# Edits to an antibody Fv against Clostridiaceae dihydrofolate reductase

The target was dihydrofolate reductase from Clostridiaceae: MLSISVAVANNNVIGIDNKLPWHISEDLKRFKKITSEKKMIMGRKAFESLPGILPNREHIIVTRNKNYKVDSDKVTIVHDLDSLIKEYSKCDDEIFVIGGAEIYEHFLPYVDKIYLTTIDEDFKGDTFFPEVNYDEFKVEYKSEKFTDEKNGLHYTFIDYKRI

The starting Fv, numbered sequentially along each chain, was: VH: QVQLKESGPGLVAPSQSLSITCTVSGFSLSSSEVNWIRQPPGKGLEWLGMIDLSGKTRYNSALKSRLSITKDNSKSQVFLKMNSLQTDDTARYYCARGYFTYESGLFFDYWGQGTLVTVSA VL: DIQMTQTTSSLSASLGDRVTISCRASHDIGEDVNWYQQKPDGTLKLLIYYADYLRSGVPSRFSGSGSGTDYSLTISNLEQEDVATYFCQQYRAYPETFGGGTKLEIK

Predicted complex (target, then binder):
């Protein structure tokens, strides 16, 4: 089963210069909670933006560079997106697609769930979440609107499940 | 290669103003935040404030009335100004890049070498 | 303000030892804590972020742990290059604050 986890600004921004334009502590805690002990699919640039390998998770890195190597038992390199879709679309385990934008776009037609964080502000960015037809999904959970005490940003968690 | 370098006056008289320039390279000020931290001799680190990618600022409330942080994106420079200096403002002043991405939290991934500012008559 | 306390200001240990440096927050900071190494020349480097995540390029003998108000940095199999001062730092709330530091010496 494939799932997306993503935080999105009002203007659909998800990143700038391979980084997040915002910091929301509770969103990061939620991301850690839902992805712990799971497999995560990500593009090479998204992986390289991490300051290190995340503990207790498997990293599946998608790249066309057949010589790309990472020396870790927590990392698997894959060169073919369609093989991942074929393998994990029918898998009982929940496999997370965590970006960037190109990876989200390729996986979006095949995911069963979207764990969405909406942030009620426009941000400058160079990376955007692909357009989603939310009529294909039902809301499984929607939180109240929270305010981050450090930066004052308003955000909401919304879990979508494909109908 | 990400680098930050502070340039300051070295010696400043009490009651005067401090101006320090942080020159950055290897990243854009339009996409990253820069933080200012100081360390008095033999003591710990004190966060002074930051300027974010949009030019918004936050200051340590204990120092807010004396601090001003500005930047020039086209020159890759961030400026710290502190008014009404006293001898206990003697410290090494650092600029550092604030960084955050997937589940990383916020941290200072690259620091300048720091510049010593001595406040003495 | 959130106060960060490192009760041990100085620590002496032998090569190959395992040491633990403690850090306590005045409030629950929800793992919003980092650890920095300051070498004797004043150079600062990020070691551990988000309480227990190891930065790429940092030796695996460094590890972080903790939750709530109590956090620690552990260095196993001490090496001479580990002579430094170690700071915890919270970013849960403004102002961001550091512990007082723990100076590690090899003896």
């Amino acid at each position: 089963m494939l799932s997306i986890s993503v935080a999105v600004a009002n203007n659909n921004v998800i990143g700038i210069d391979n980084k997040l334009p915002w910091h929301i502590s509770e969103d990061l805690k939620r991301f850690k909670k839902i992805t712990s002990e799971k497999k995560m699919i990500m593009g090479r640039k998204a992986f390289e933006s991490l300051p290190g390998i995340l503990p207790n998770r498997e990293h599946i890195i998608v790249t066309r560079n057949k010589n790309y190597k990472v020396d870790s038992d927590k990392v698997t390199i894959v060169h073919d997106l369609d093989s991942l879709i074929k393998e994990y679309s029918k898998c009982d385990d929940e496999i997370f697609v965590i970006g960037g934008a190109e990876i989200y776009e390729h996986f979006l037609p095949y995911v069963d769930k979207i764990y969405l964080t909406t942030i009620d502000e426009d941000f400058k960015g160079d990376t955007f979440f692909p357009e989603v037809n939310y009529d294909e999904f039902k809301v499984e959970y929607k939180s109240e609107k929270f305010t981050d005490e450090k930066n004052g940003l308003h955000y909401t968690f919304i879990d979508y499940k494909r109908i | 290669q990400v680098q930050l370098k502070e340039s300051g006056p070295g010696l400043v008289a009490p009651s005067q103003s401090l101006s320090i320039t942080c020159t950055v390279s290897g990243f854009s000020l339009s996409s990253s935040e820069v933080n200012w931290i100081r360390q008095p001799p033999g003591k710990g680190l004190e966060w002074l404030g930051m300027i974010d990618l949009s030019g918004k600022t936050r200051y340590n409330s204990a120092l807010k009335s004396r601090l001003s942080i500005t930047k020039d994106n086209s020159k890759s420079q961030v400026f710290l100004k502190m008014n009404s200096l006293q001898t206990d403002d003697t410290a090494r002043y650092y600029c550092a890049r604030g960084y955050f991405t997937y589940e990383s939290g916020l941290f200072f991934d690259y620091w300048g070498q720091g510049t010593l500012v001595t406040v003495s008559a | 303000d959130i106060q960060m306390t490192q009760t041990t200001s100085s620590l002496s240990a032998s090569l190959g030892d395992r040491v633990t440096i403690s850090c306590r927050a005045s409030h629950d900071i929800g793992e919003d804590v980092n650890w920095y190494q300051q070498k004797p020349d004043g150079t600062l480097k990020l070691l551990i972020y988000y309480a227990d995540y190891l930065r790429s390029g940092v030796p695996s003998r460094f590890s972080g742990s903790g939750s709530g108000t109590d956090y620690s940095l552990t260095i196993s199999n001490l090496e001479q290059e580990d002579v430094a001062t170690y700071f915890c730092q919270q970013y849960r709330a403004y102002p961001e604050t550091f512990g007082g530091g723990t100076k590690l010496e090899i003896k």

All structures and changes in binding were predicted computationally, and none was measured in the laboratory.

Design 1. Binding with VL Glu31 to Gly was predicted to worsen, so the starting design remained the incumbent. This CDR-L1 glutamate had only grazed target Lys29, and glycine made no steady contact, while VL Arg92 gained a salt bridge to target Glu149. These contacts did not explain the decline.

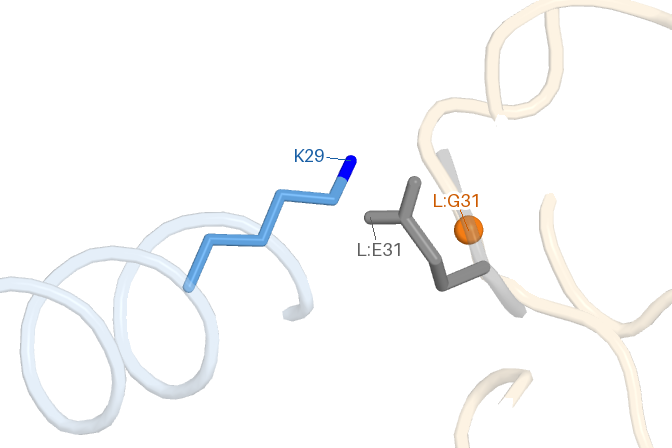
VL Glu31 to Gly near target Lys29, with the old side chain in gray, the new one in orange and the target in blue. Each close-up shows one of several predicted models, with close polar atoms joined by dashes; the description keeps to bonds found in a majority of the models.

Design 2. The variant combining VH Leu53 to Trp and VH Glu103 to Lys showed poorer predicted binding and was dropped. In CDR-H2, Leu53 had rested against target Ile16. In CDR-H3, Glu103 had contacted target Phe31 and Leu54 and formed a salt bridge with target Arg57. The variant could not be placed reliably. Reversing a charge near that arginine may have been costly, but so may the bulkier tryptophan.

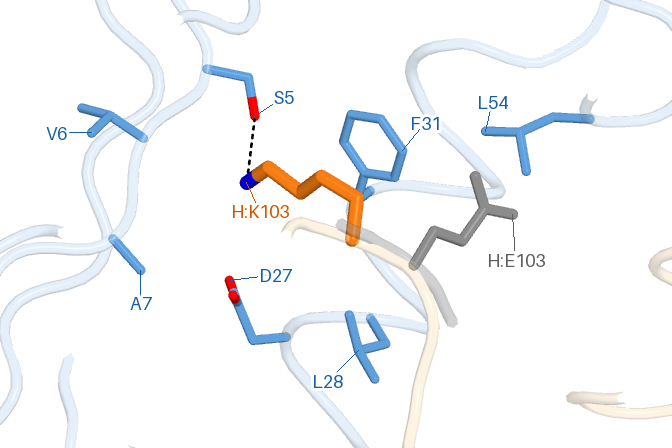
VH Glu103 to Lys, with target residues including Asp27, Leu28, Phe31 and Leu54.

Design 3. For VL Tyr50 to Glu, predicted affinity was compromised, and the incumbent stood. The CDR-L2 ring had lain against target Lys32, whereas glutamate only brushed target Leu28, Lys29 and Lys32. No salt bridge replaced the lost packing, suggesting that the ring was more useful here than an opposite charge.

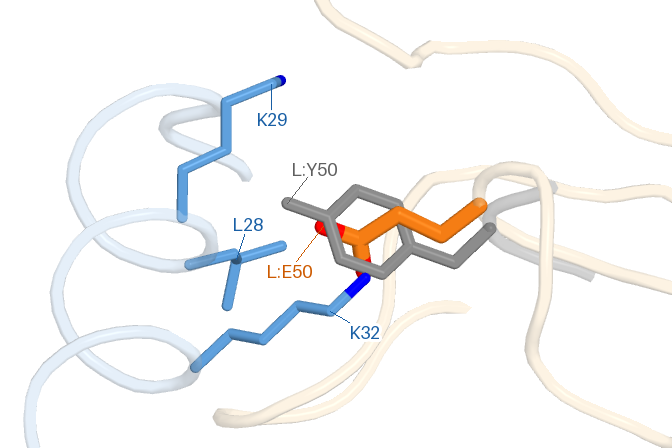
VL Tyr50 to Glu beside target Leu28, Lys29 and Lys32.

Design 4. With VH Tyr99 to Asn and VL Tyr94 to Asp, the modelled interaction was greatly weakened, and both edits were discarded. Tyr99, in CDR-H3, had packed against target Lys19 and hydrogen-bonded to the backbone of target Ser49. Tyr94, in CDR-L3, had leaned on target Lys150. No dependable complex emerged. Exchanging both rings for short polar groups probably removed packing, although the effects could not be separated.

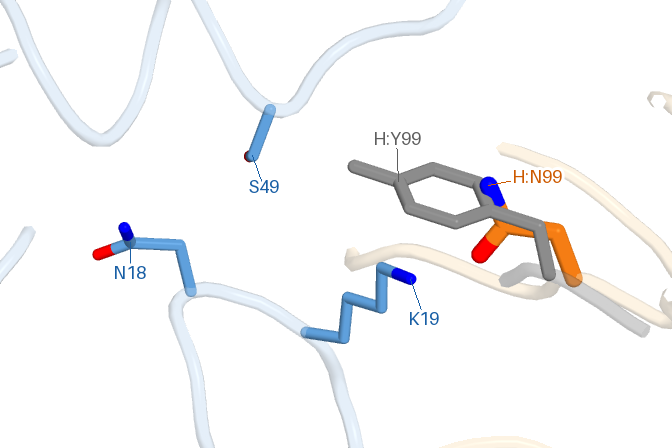
VH Tyr99 to Asn near target Asn18, Lys19 and Ser49.

Design 5. According to the prediction, the VL Arg92 to Val variant bound far worse than the incumbent, and it was rejected. The CDR-L3 arginine had formed a salt bridge with target Glu26, despite the like charge of target Lys29 nearby. Valine's inability to form that pair was a plausible cause, but the variant's placement was too uncertain to assign contacts.

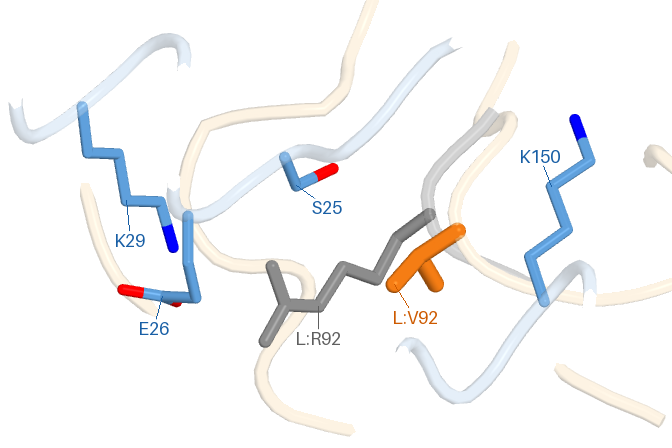
VL Arg92 to Val with target Ser25, Glu26, Lys29 and Lys150.

Design 6. Binding with VH Arg58 to Lys and VL Arg92 to Lys was computed to worsen, and neither edit was kept. The CDR-H2 residue at position 58 lost its hydrogen bond to the backbone of target Lys150. VL Lys92 lacked the bridge to target Glu26 yet stayed close to target Lys29. Since charge was conserved, arginine's reach or hydrogen-bonding geometry probably mattered at one or both sites.

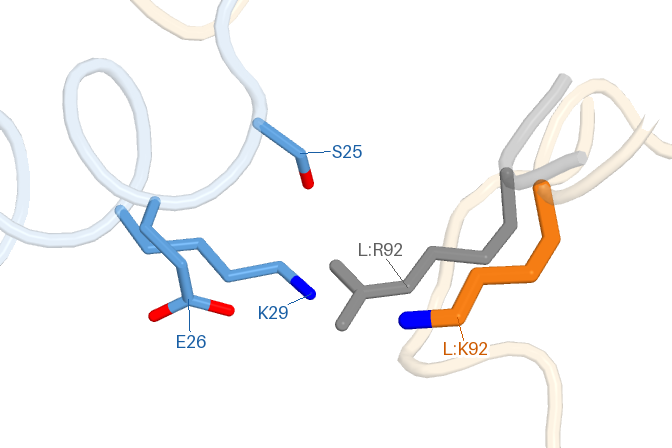
VL Arg92 to Lys beside target Ser25, Glu26 and Lys29.

Design 7. The variant carrying VH Tyr99 to Val and VL Tyr49 to Trp showed better predicted binding and became the incumbent. Valine still packed against target Lys19 but gave up the bond to target Ser49. In the VL framework, tryptophan kept the contact with target Pro51 and exchanged a hydrogen bond to the target Gly52 backbone for packing. VH Ser32 lost its bond to target Lys19, and VH Ser104 its packing against target Pro51. The broader indole ring may have outweighed these losses, but neither edit was tested alone.

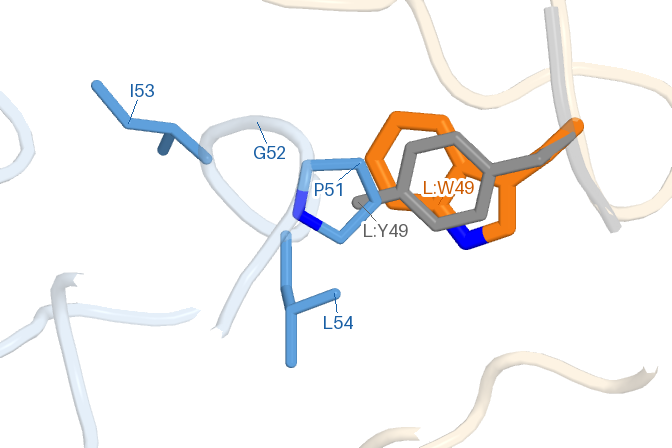
VL Tyr49 to Trp with target Pro51, Gly52, Ile53 and Leu54.

Design 8. For VH Glu103 to Tyr, predicted affinity improved, and the edit was carried forward. In the incumbent, glutamate had contacted target Phe31 and Lys32 and paired with target Arg57. Tyrosine instead packed against target Phe31 and Ile98, and VH Leu53 gained contact with target Pro21. An aromatic ring among these nonpolar neighbours was apparently worth more than the salt bridge.

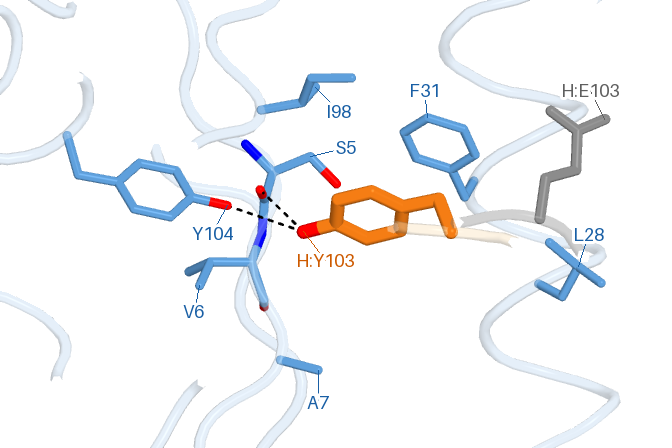
VH Glu103 to Tyr, with target residues including Leu28, Phe31 and Ile98.

Design 9. With VH Phe107 to Asn and VL Tyr53 to Glu, the computed interaction was sharply weakened, and the incumbent stood. In CDR-H3, Phe107 had covered target Pro51, whereas asparagine found no lasting partner. In CDR-L2, Tyr53 had packed against target Lys32, Leu54 and Pro55 and hydrogen-bonded to target Arg57. Glutamate kept the proline contact and formed salt bridges with both basic residues, while VL Tyr50 lost its packing against target Leu28. The new ion pairs seemingly could not offset the lost nonpolar contact, though neither edit could be singled out.

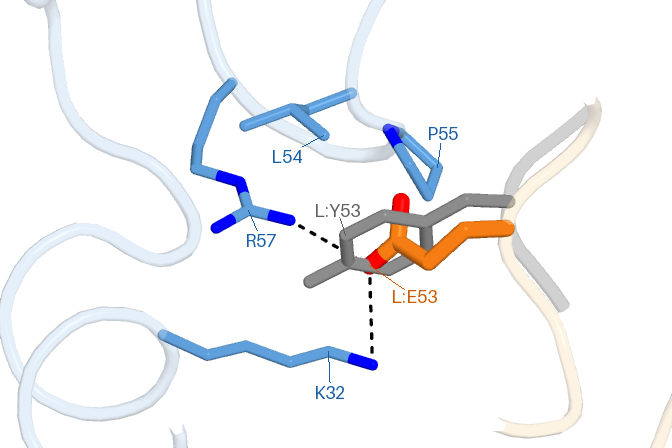
VL Tyr53 to Glu near target Lys32, Leu54, Pro55 and Arg57.

Design 10. According to the prediction, the variant with VL Gly30 to Ser and VL Tyr53 to Gln bound worse than the incumbent, and it was set aside. The CDR-L1 serine met target Lys29 more fully than glycine had, but glutamine retained only target Pro55 among the tyrosine's partners. VL Arg92 gained a hydrogen bond to target Ser25, and VL Trp49 lost its packing against target Gly52. Either edit could have been responsible.

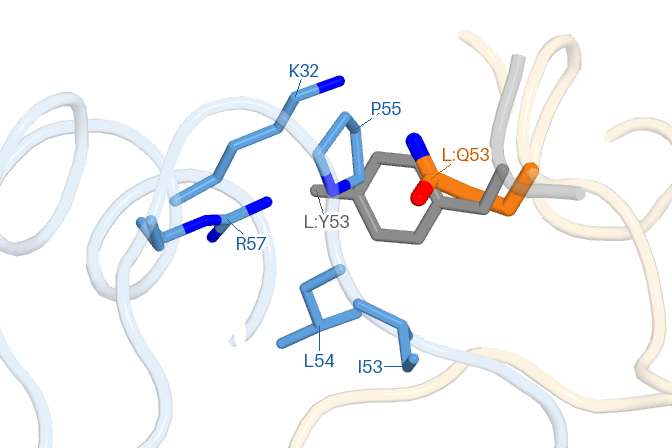
VL Tyr53 to Gln with target Lys32, Ile53, Leu54, Pro55 and Arg57.

Design 11. Binding with VL Tyr94 to Trp was predicted to hold about level, so tyrosine was retained. Both rings lay against target Lys150, which suggested that either could supply this packing. Tryptophan added a hydrogen bond to target Asn151 without evident benefit.

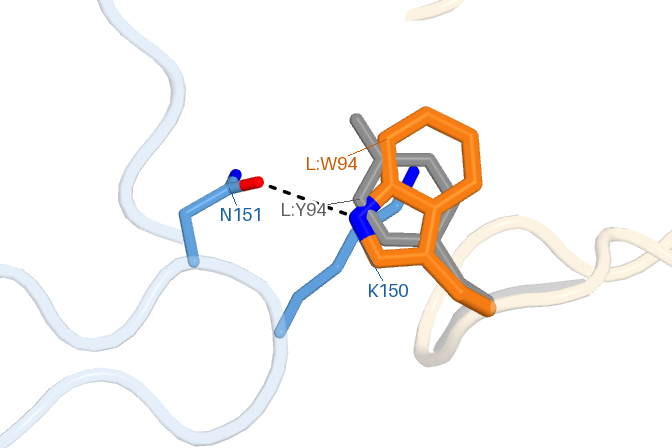
VL Tyr94 to Trp beside target Lys150 and Asn151.

Design 12. The VH Tyr102 to Arg variant showed better predicted binding and became the incumbent. The CDR-H3 tyrosine had contacted target Asn18 and Leu20. Arginine ran alongside target Val6, Ala7 and Leu20, hydrogen-bonded to target Ser5 and formed a salt bridge with target Asp27. Its long stem and charged tip appeared to suit a nonpolar pocket containing an acid. Hydrogen bonds also formed from VH Ser32, Glu33 and Arg58 to target Lys19, His23 and Asn151, respectively, while VH Thr101 and VL Tyr91 lost packing contacts.

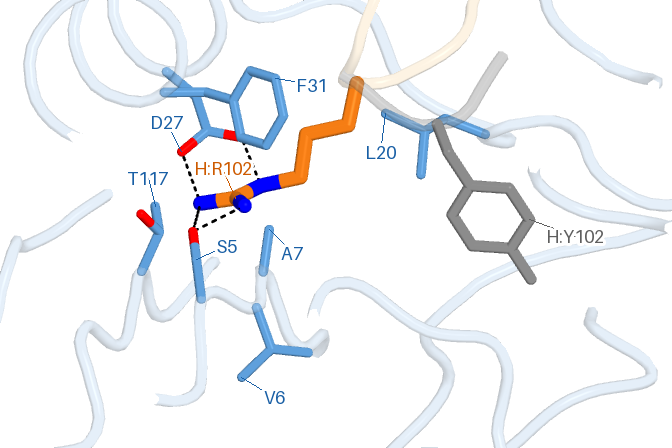
VH Tyr102 to Arg, with target residues including Ser5, Val6, Ala7, Leu20 and Asp27.

Design 13. For VH Phe100 to Tyr, predicted affinity was essentially unaltered, and phenylalanine stayed. Both CDR-H3 residues nestled against target Leu20, Trp22 and His23 and shared a main-chain hydrogen bond with that leucine. Tyrosine's extra bond to the target Ile24 backbone may merely have repaid the cost of removing its hydroxyl from water.

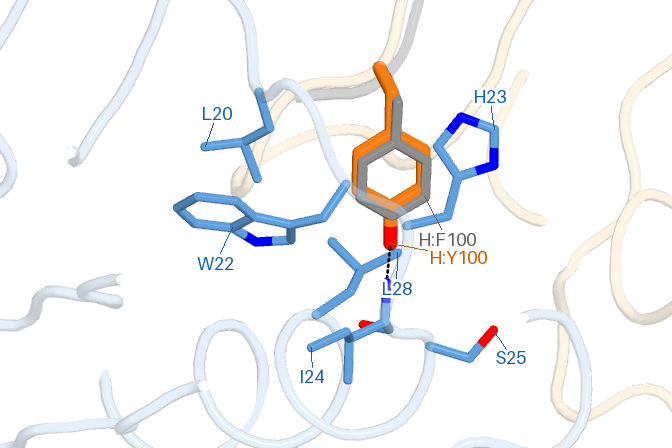
VH Phe100 to Tyr near target Leu20, Trp22, His23 and Ile24.

Design 14. In the VL Arg92 to Asn variant, the modelled interaction was weakened, and the edit was rejected. Asparagine only skimmed target Ser25 and Lys150, and the bridge to target Glu26 disappeared. Losing that pair probably outweighed both the relief of repulsion from target Lys29 and a new bond from VH Arg102 to the target Ser5 backbone.

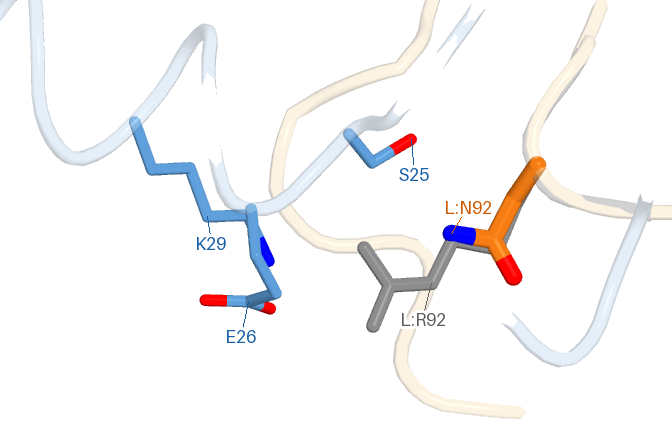
VL Arg92 to Asn with target Ser25, Glu26 and Lys29.

Design 15. According to the prediction, the VL Tyr53 to Pro variant bound about as well as the incumbent, which was kept. Proline still met target Pro55 but lost target Leu54 and Arg57. The hydrogen bonds from VH Ser32, Glu33 and Arg58 also disappeared, while VH Arg102 gained one to the target Ser5 backbone. The tyrosine thus seemed dispensable in this background, cautioning against blaming its removal for designs 9 and 10.

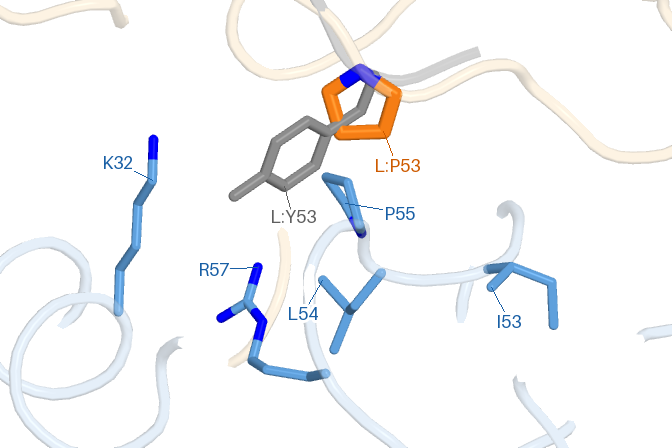
VL Tyr53 to Pro beside target Lys32, Ile53, Leu54, Pro55 and Arg57.

Design 12 was the best overall, carrying VH Tyr99 to Val, VH Tyr102 to Arg, VH Glu103 to Tyr and VL Tyr49 to Trp. Its interface was modelled with confidence, and it was predicted to bind far better than the starting Fv.

Its sequence was: VH: QVQLKESGPGLVAPSQSLSITCTVSGFSLSSSEVNWIRQPPGKGLEWLGMIDLSGKTRYNSALKSRLSITKDNSKSQVFLKMNSLQTDDTARYYCARGVFTRYSGLFFDYWGQGTLVTVSA VL: DIQMTQTTSSLSASLGDRVTISCRASHDIGEDVNWYQQKPDGTLKLLIWYADYLRSGVPSRFSGSGSGTDYSLTISNLEQEDVATYFCQQYRAYPETFGGGTKLEIK

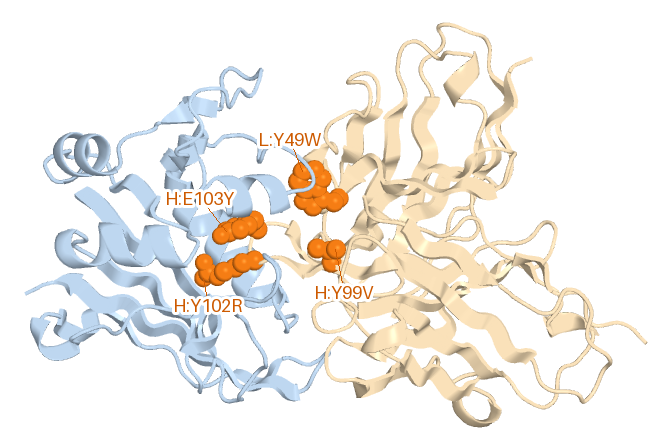
The final complex, with the target in pale blue, the Fv in pale orange and side chains that differ from the start as orange spheres.

Against this target, the predictions favored a CDR-H3 with arginine at VH 102 reaching target Asp27, tyrosine at VH 103 against target Phe31 and Ile98, and phenylalanine or tyrosine at VH 100. They also favored arginine at VL 92, paired with target Glu26, and an aromatic ring at VL 50 against target Lys32. Tyrosine or tryptophan served at VL 94 beside target Lys150. VL Trp49 and VH Phe107 covered target Pro51, and VH Val99 met target Lys19, although these positions were tested only in paired edits.

The predictions disfavored replacing VL Arg92, placing glycine at VL 31 and, generally, exchanging interface rings for smaller polar or acidic side chains, even beside basic target residues. An added hydrogen bond at an already packed position brought no clear predicted gain.